The target is Mth938-like domain-containing protein: MRIESYEFGRIVIDGREYRNDVIIFEDHVKGDWWRREGHRLQIEDLDEIVEKKPELLIVGTGYSGLMVVPKNVEDYLNSLGIELKAMDTRKAVDLYNKVSGEKRVIAALHLTC

The starting nanobody, numbered sequentially along its chain, is: QVQLQESGGGLVQPGGSLRLSCAASGFTFSTAEMSWVRQAPGEGREWVSYISPDGDETYYADSVKGRFTIARDNVKNTLYLLMDSLKSDDTAVYYCAREEYDRSGDRYSSGRMVWGQGTQVTVSS

Folding the sequences together gives this model.
Amino acid sequence: MRIESYEFGRIVIDGREYRNDVIIFEDHVKGDWWRREGHRLQIEDLDEIVEKKPELLIVGTGYSGLMVVPKNVEDYLNSLGIELKAMDTRKAVDLYNKVSGEKRVIAALHLTC
Amino acid sequence: QVQLQESGGGLVQPGGSLRLSCAASGFTFSTAEMSWVRQAPGEGREWVSYISPDGDETYYADSVKGRFTIARDNVKNTLYLLMDSLKSDDTAVYYCAREEYDRSGDRYSSGRMVWGQGTQVTVSS
């Protein structure tokens, strides 16, 4: 998977456009990632990701970086052997494109605020 | 159905000011987070500013901090952007935007945005 472009509220992945929050799995993109809160990531938002047991989860916290990834979420992922890296989504896109060919990586990206 | 109508754009000299308005209808404006977003010719959309439903939290892109002020009037269902000290780099179509919500349960956010048609701001000597 390769992210070809990202702007506020819009991402193009492998030639397809998405306008909702996305999860980029190793073999497909989920184009409709709903969360319980807009600015606070919760363990319940991660069930599909945890099931795949990636080596690295990249979280894009929004174009503005307003989504919070609480300590308990980080601790939960670490307890399952999943490394977490969270940053604003523009930086998350850059990191994903750099590392996706080298590790089992999933990206969960918030596209707006 | 959700409708957003931007107005107040125009041609202004560098250093000038404009006030943009966005009239909202078709949803409960007072419960919606709102944003301004802009798009310059040949560029992607750039987030400009955010305001919480009650107006107590505001955030700005670094490129506009100290020059732009976002505000809302929940009685008139109107969003505002006060733009001061305008620069040529501020030339863009400005959009009023809100996030779409899933109201069927505990889920609030998918990152999908609803946009207005935009209003043109041109900063030129």

All structures and binding outcomes here are computed predictions, with no experiment behind them.

The first step is S35W in CDR1, where the serine only grazes target C113. Scoring S35W suggests far poorer binding, so the starting sequence remains the working design. The variant has no reliable pose to inspect, but tryptophan is probably too large for this site.

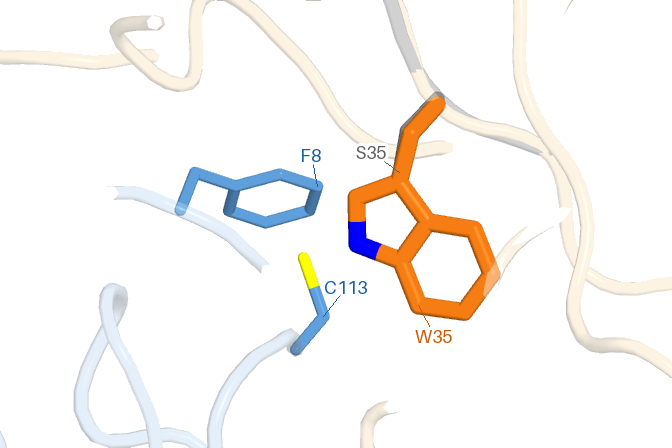
S35W laid onto the earlier pose near target F8 and C113, with the old side chain gray, the new one orange and target residues blue. Here and below, any dashes link polar atoms that lie close in one sampled model; the text counts only contacts that most of the models share.

Y59S replaces a CDR2 tyrosine that rests on target L66. When it comes to this substitution, predicted binding stays about where it was, and it is not kept. Serine finds no steady partner and binder Y50 leaves target H39, so both contacts appear dispensable.

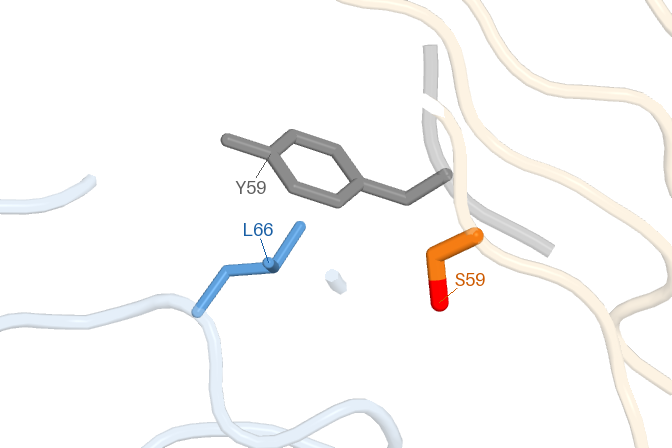
Y59S beside target L66.

E99Q neutralizes a CDR3 glutamate lying near the like charge of target D21. The computed call is no real difference, and E99 stays. Glutamine only brushes target T112, and the apparent repulsion seems to have cost little.

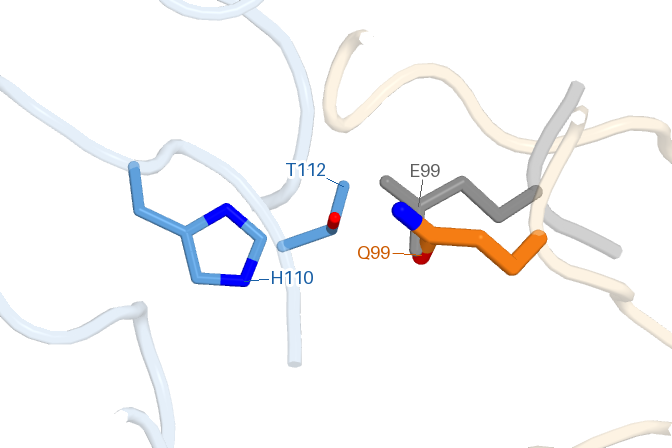
E99Q with target H110 and T112.

S110Y changes a CDR3 serine that touches target N20 and W34 and pairs backbones with D21. The binder is now predicted to bind more readily, and this becomes the working design. Tyrosine keeps the pairing, lies against target R35, E37 and G38, and hydrogen-bonds to the G38 backbone. Nearby, binder E99 bonds to target T112, and binder S104 and R107 reach target W34 and R35, respectively. The ring likely helps by covering a stretch of loop beyond serine's reach.

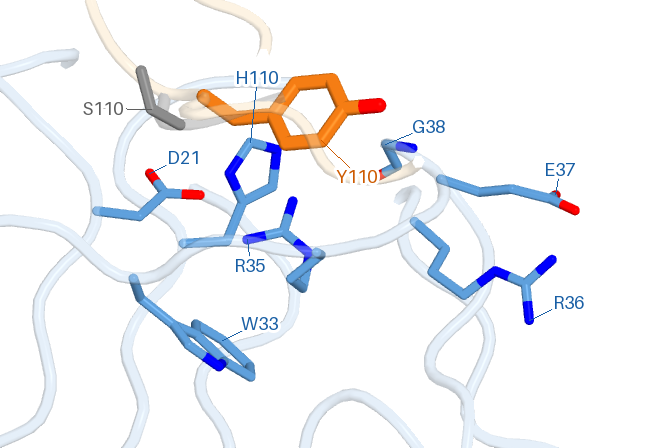
S110Y among target D21, R35, E37 and G38.

E33Y+D106Y replaces two acids: E33 in CDR1 hydrogen-bonds to target H39, and D106 in CDR3 forms a salt bridge with target R36. Under this pair, predicted affinity moves sharply downward, and both are dropped. Y33 leans on target H39, Y106 hardly reaches target R36 or E37, and the pose shifts, taking binder D102 and S104 off target W34. Trading polar bonds for bulk could be costly at either site.

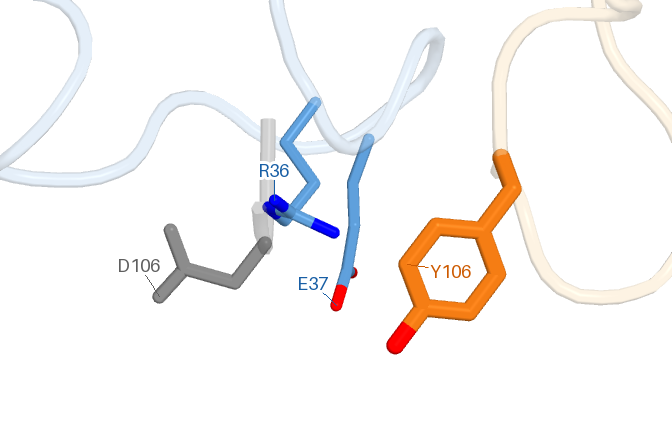
D106Y near target R36 and E37, with the old binder laid onto the new pose.

In Y50N+S104R, the CDR2 tyrosine starts out against target H39, L66 and C113, and the CDR3 serine against W34. The pair enhances predicted affinity and joins the working design. N50 retains target L66 and C113, R104 stays on target W34, and binder E33 now presses against target H39. A smaller residue at 50 may make room for E33, or arginine may cover the indole better; the two effects are not separated.

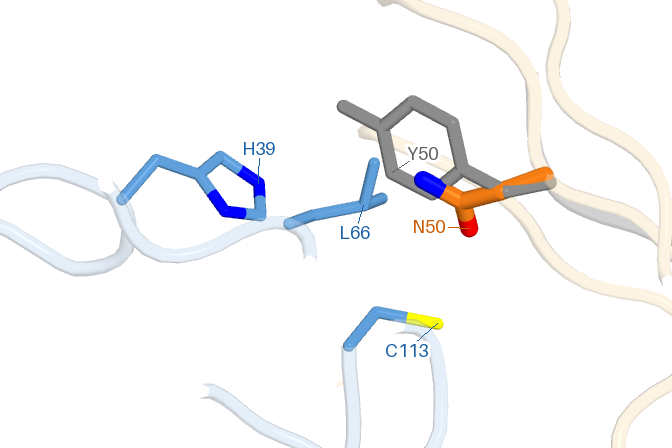
Y50N with target H39, L66 and C113.

D106G+Y110G removes the CDR3 side chains that bridge to target R36 and cover R35, E37 and G38. Scoring suggests much poorer binding, and the pair is discarded. The backbone pairing with target D21 survives, but the bridge and ring contacts go, as do binder R45's backbone bonds to target E7 and F8. Lost packing and a floppier loop may both contribute.

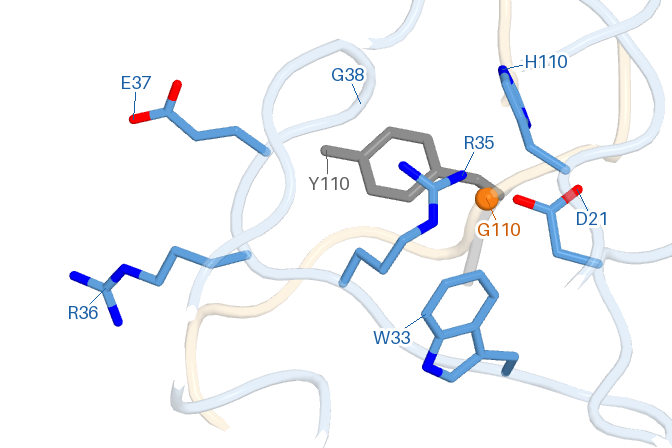
Y110G among target D21, R35, E37 and G38.

E99D+S109D alters two CDR3 residues: E99 now skims target H110 and T112, while S109 hydrogen-bonds to target N20 and touches W34. Here modelled binding gets far worse, and the working design stands. No dependable pose emerges, so contacts cannot explain the loss, although a new acid near target D32 could be unfavorable.

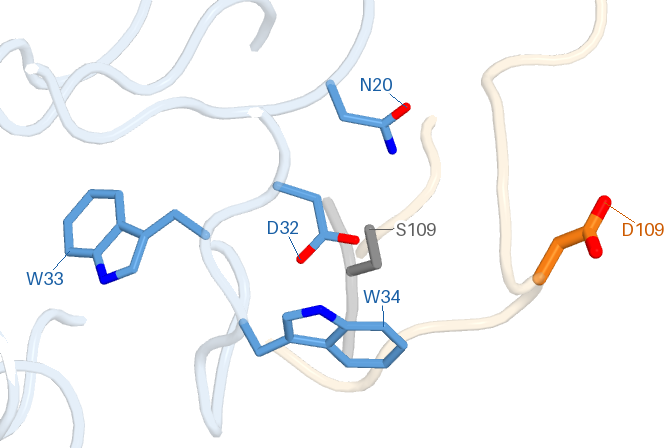
S109D laid onto the earlier pose near target N20, D32 and W34.

R104Y swaps the CDR3 arginine lying on target W34 for a ring. The computed call is worse, so R104 stays. Tyrosine still meets that tryptophan, but binder E33 loses its packing against target H39. A flexible cation may suit the indole better than a rigid ring at this position.

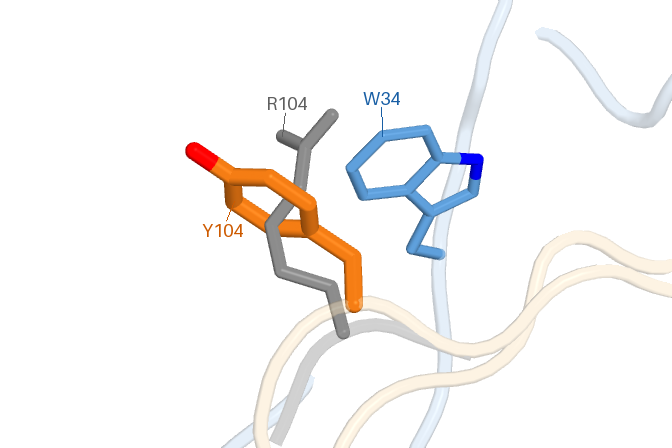
R104Y against target W34.

S109N+R112H changes the CDR3 serine bonded to target N20 and an arginine at the fringe of target R19 and N20. The binder is expected to bind about as before, and neither is adopted. N109 rests on target N20, D32 and W34, perhaps offsetting its lost hydrogen bond, while H112 remains peripheral.

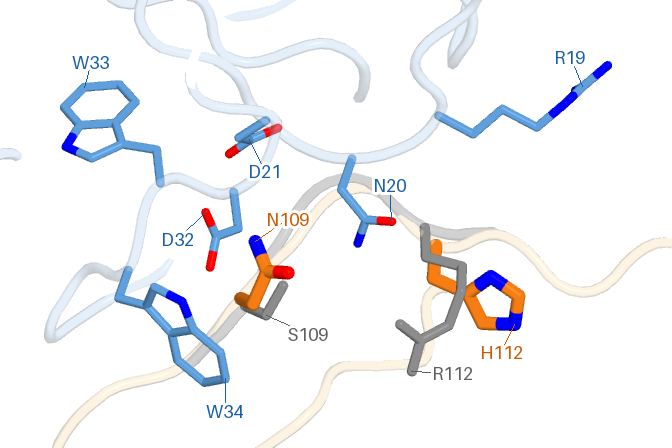
S109N+R112H with target R19, N20, D32 and W34.

G111Q+R112H combines that histidine with a change to a CDR3 glycine lightly touching target G9, R19, N20, D21 and T112. Predicted affinity moves steeply downward, and the pair is set aside. Q111 meets target N20, but binder R45, W47 and S109 lose interactions with target F8, C113 and N20, respectively. Since R112H is tolerated alongside S109N, crowding at 111 is the likelier cause.

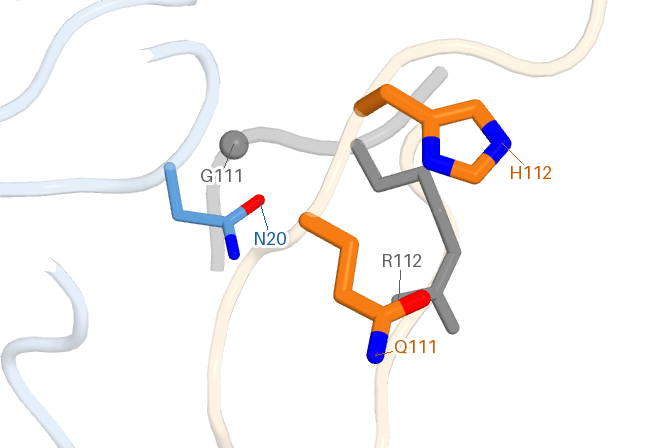
G111Q+R112H near target N20, with the old binder laid onto the new pose.

D102R+Y110G replaces a CDR3 aspartate on target W34 and the tyrosine covering target R35, E37 and G38. The pair reduces predicted affinity and is not kept. R102 adds a salt bridge to target D32, but G110 holds only backbone bonds. The new bridge apparently cannot pay for the missing ring.

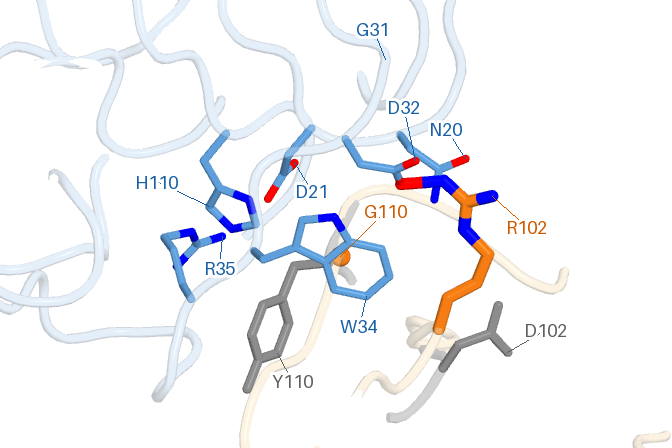
D102R+Y110G with target N20, D21, D32, W34 and R35.

D102R+D106G changes the aspartates that meet target W34 and R36. Scoring suggests essentially unchanged binding, leaving the working design as it is. A salt bridge to target D32 appears and the one to R36 disappears. Each substitution has fared worse when paired with Y110G, which points to the missing tyrosine as the main cause of those losses.

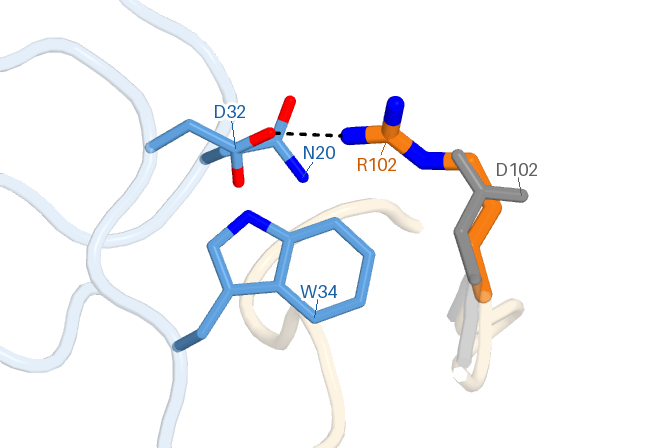
D102R with target N20, D32 and W34.

D102Y+Y110G puts a ring where aspartate touches target W34 and removes the one along target R35, E37 and G38. Predicted binding gets much worse, and the pair is rejected. Y102 hydrogen-bonds to target N20 and D32, but G110 keeps only its backbone pairing, and binder R107 leaves target W34. A tyrosine here seems no replacement for the one at 110.

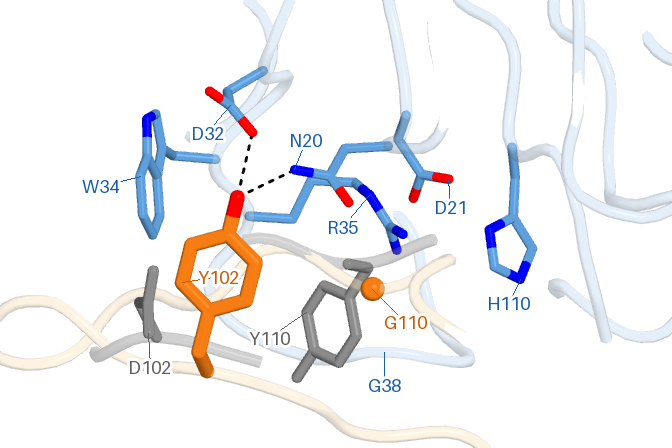
D102Y+Y110G with target N20, D21, D32, W34 and G38.

D102I+R107Y replaces the same aspartate and a CDR3 arginine that touches target W34, R36 and E44, bonding to the E44 backbone. The computed call is better, and both enter the working design. I102 rests on target W34, and Y107 spreads over target W34, R35, R36 and E44. Binder R112 gains a salt bridge to target D32, while binder D106 trades its bridge with target R36 for packing. A nonpolar partner for the indole and relief of the repulsion from target R36 are both plausible reasons, though neither substitution is tested alone.

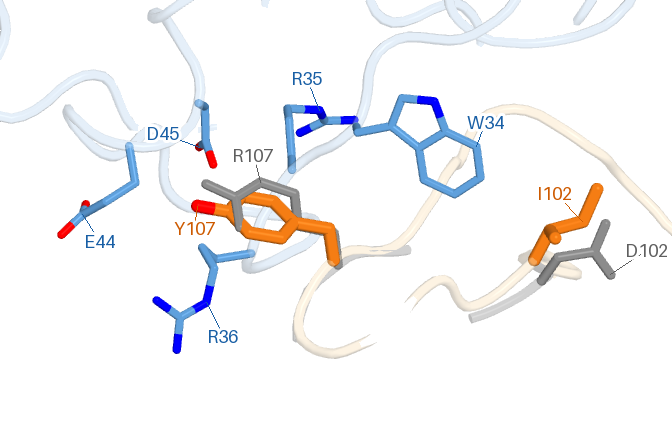
D102I+R107Y with target W34, R35, R36 and E44.

R103I+M113Y changes a CDR3 arginine that grazes target W34 and a methionine seated on target F8 and T112. The binder is predicted to bind far less readily, so neither is retained. I103 has no stable contact, Y113 keeps methionine's partners, and binder E99 loses its bond to target T112. The stiffer ring may fit poorly, but the contacts hardly explain so large a drop.

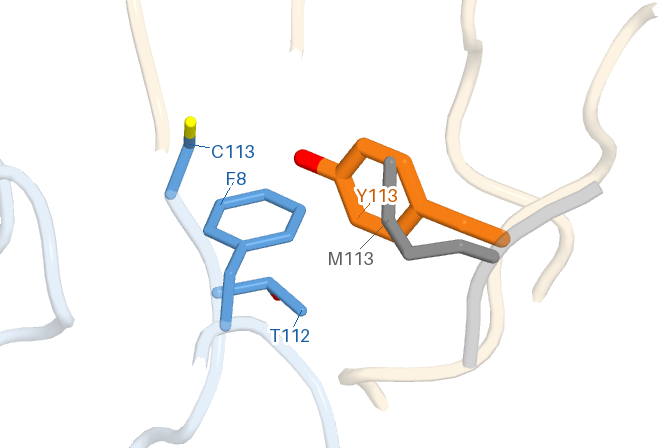
M113Y with target F8, T112 and C113.

D106N removes the charge from a CDR3 residue that lies against target R36 and makes a backbone hydrogen bond to it. Under D106N, modelled affinity barely moves, and D106 stays. Asparagine preserves both interactions, suggesting that the charge is not needed here.

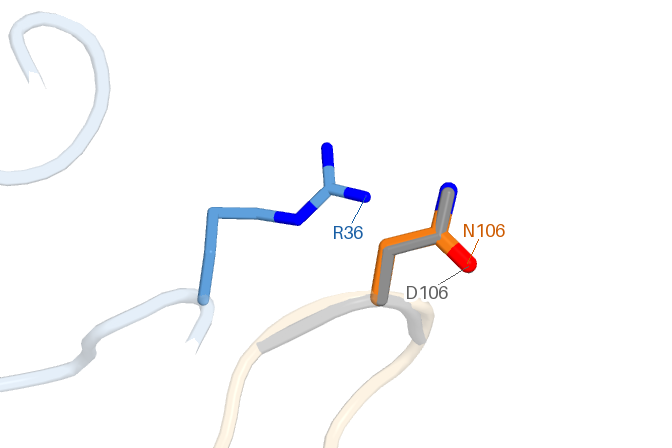
D106N beside target R36.

Y110V+R112Q replaces the CDR3 ring on target R35, E37 and G38 and the arginine now bridging to target D32. The pair greatly reduces predicted affinity and is dropped. Valine still touches target D21, R35 and G38 but misses E37 and the G38 hydrogen bond. Glutamine forfeits the salt bridge, and binder I102 leaves target W34. Either substitution could be responsible.

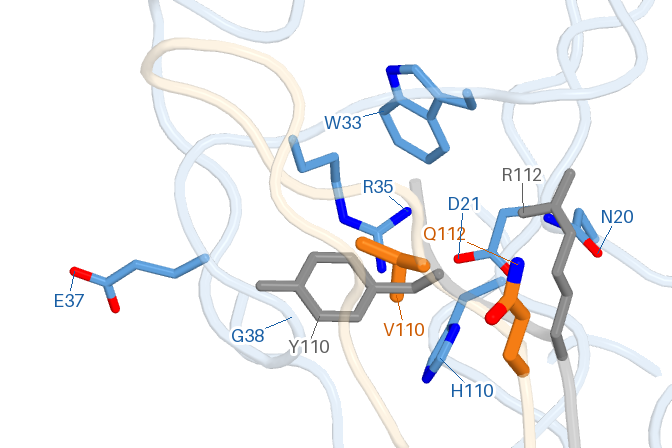
Y110V+R112Q with target N20, D21, R35, E37 and G38.

Y108F+S109R alters a CDR3 tyrosine that pairs backbones with target R35 and a serine that now bonds to target D32 and touches W34. Scoring suggests much the same binding, and the pair is not adopted. F108 keeps the pairing, which needs no hydroxyl. R109 lies on target N20, D32 and W34 while binder R112 loses its salt bridge, so gains and losses may cancel.

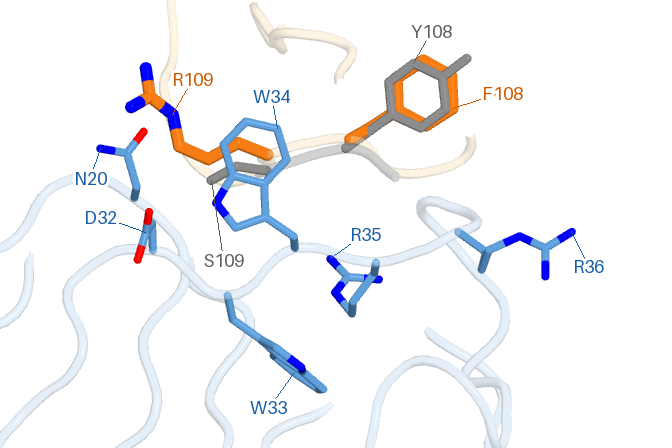
Y108F+S109R with target N20, D32, W34 and R35.

The best design overall carries Y50N+D102I+S104R+R107Y+S110Y and is predicted to bind far better than the start: QVQLQESGGGLVQPGGSLRLSCAASGFTFSTAEMSWVRQAPGEGREWVSNISPDGDETYYADSVKGRFTIARDNVKNTLYLLMDSLKSDDTAVYYCAREEYIRRGDYYSYGRMVWGQGTQVTVSS

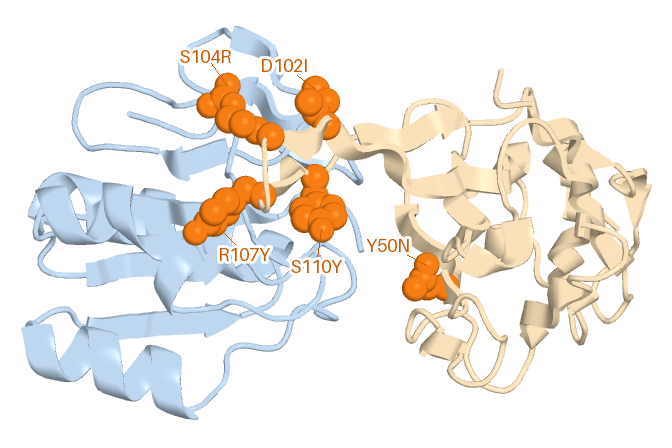
The final complex, with the target pale blue, the binder pale orange and side chains that differ from the start as orange spheres.

The predictions favor a binder whose CDR3 follows the target loop from D32 to G38, with binder positions 108 and 110 pairing backbones with target R35 and D21. Tyrosine at 110 has the clearest support: it helps on its own, and every variant that removes it does worse. Around target W34 and R36, the favored binder side chains are nonpolar at 102, arginine rather than tyrosine at 104, and an uncharged aromatic at 107. Their gains, like that of the smaller asparagine at 50, come only in pairs. Binder E33 and R112 supply polar partners for target H39 and D32.

A second, largely hydrophobic patch sets binder V37, W47, M113 and W115 around target F8. It is present from the start and mostly untested, so it is reasonable to preserve. Binder positions 59, 106, 108 and 109 accept some changes with little predicted effect.

The predictions argue against bulk at binder position 35 and probably at 111. With less certainty about which substitution is to blame, they also disfavor E33Y+D106Y, E99D+S109D and R103I+M113Y. Extra polar bonds from binder position 102 do not make up for giving away the ring at 110.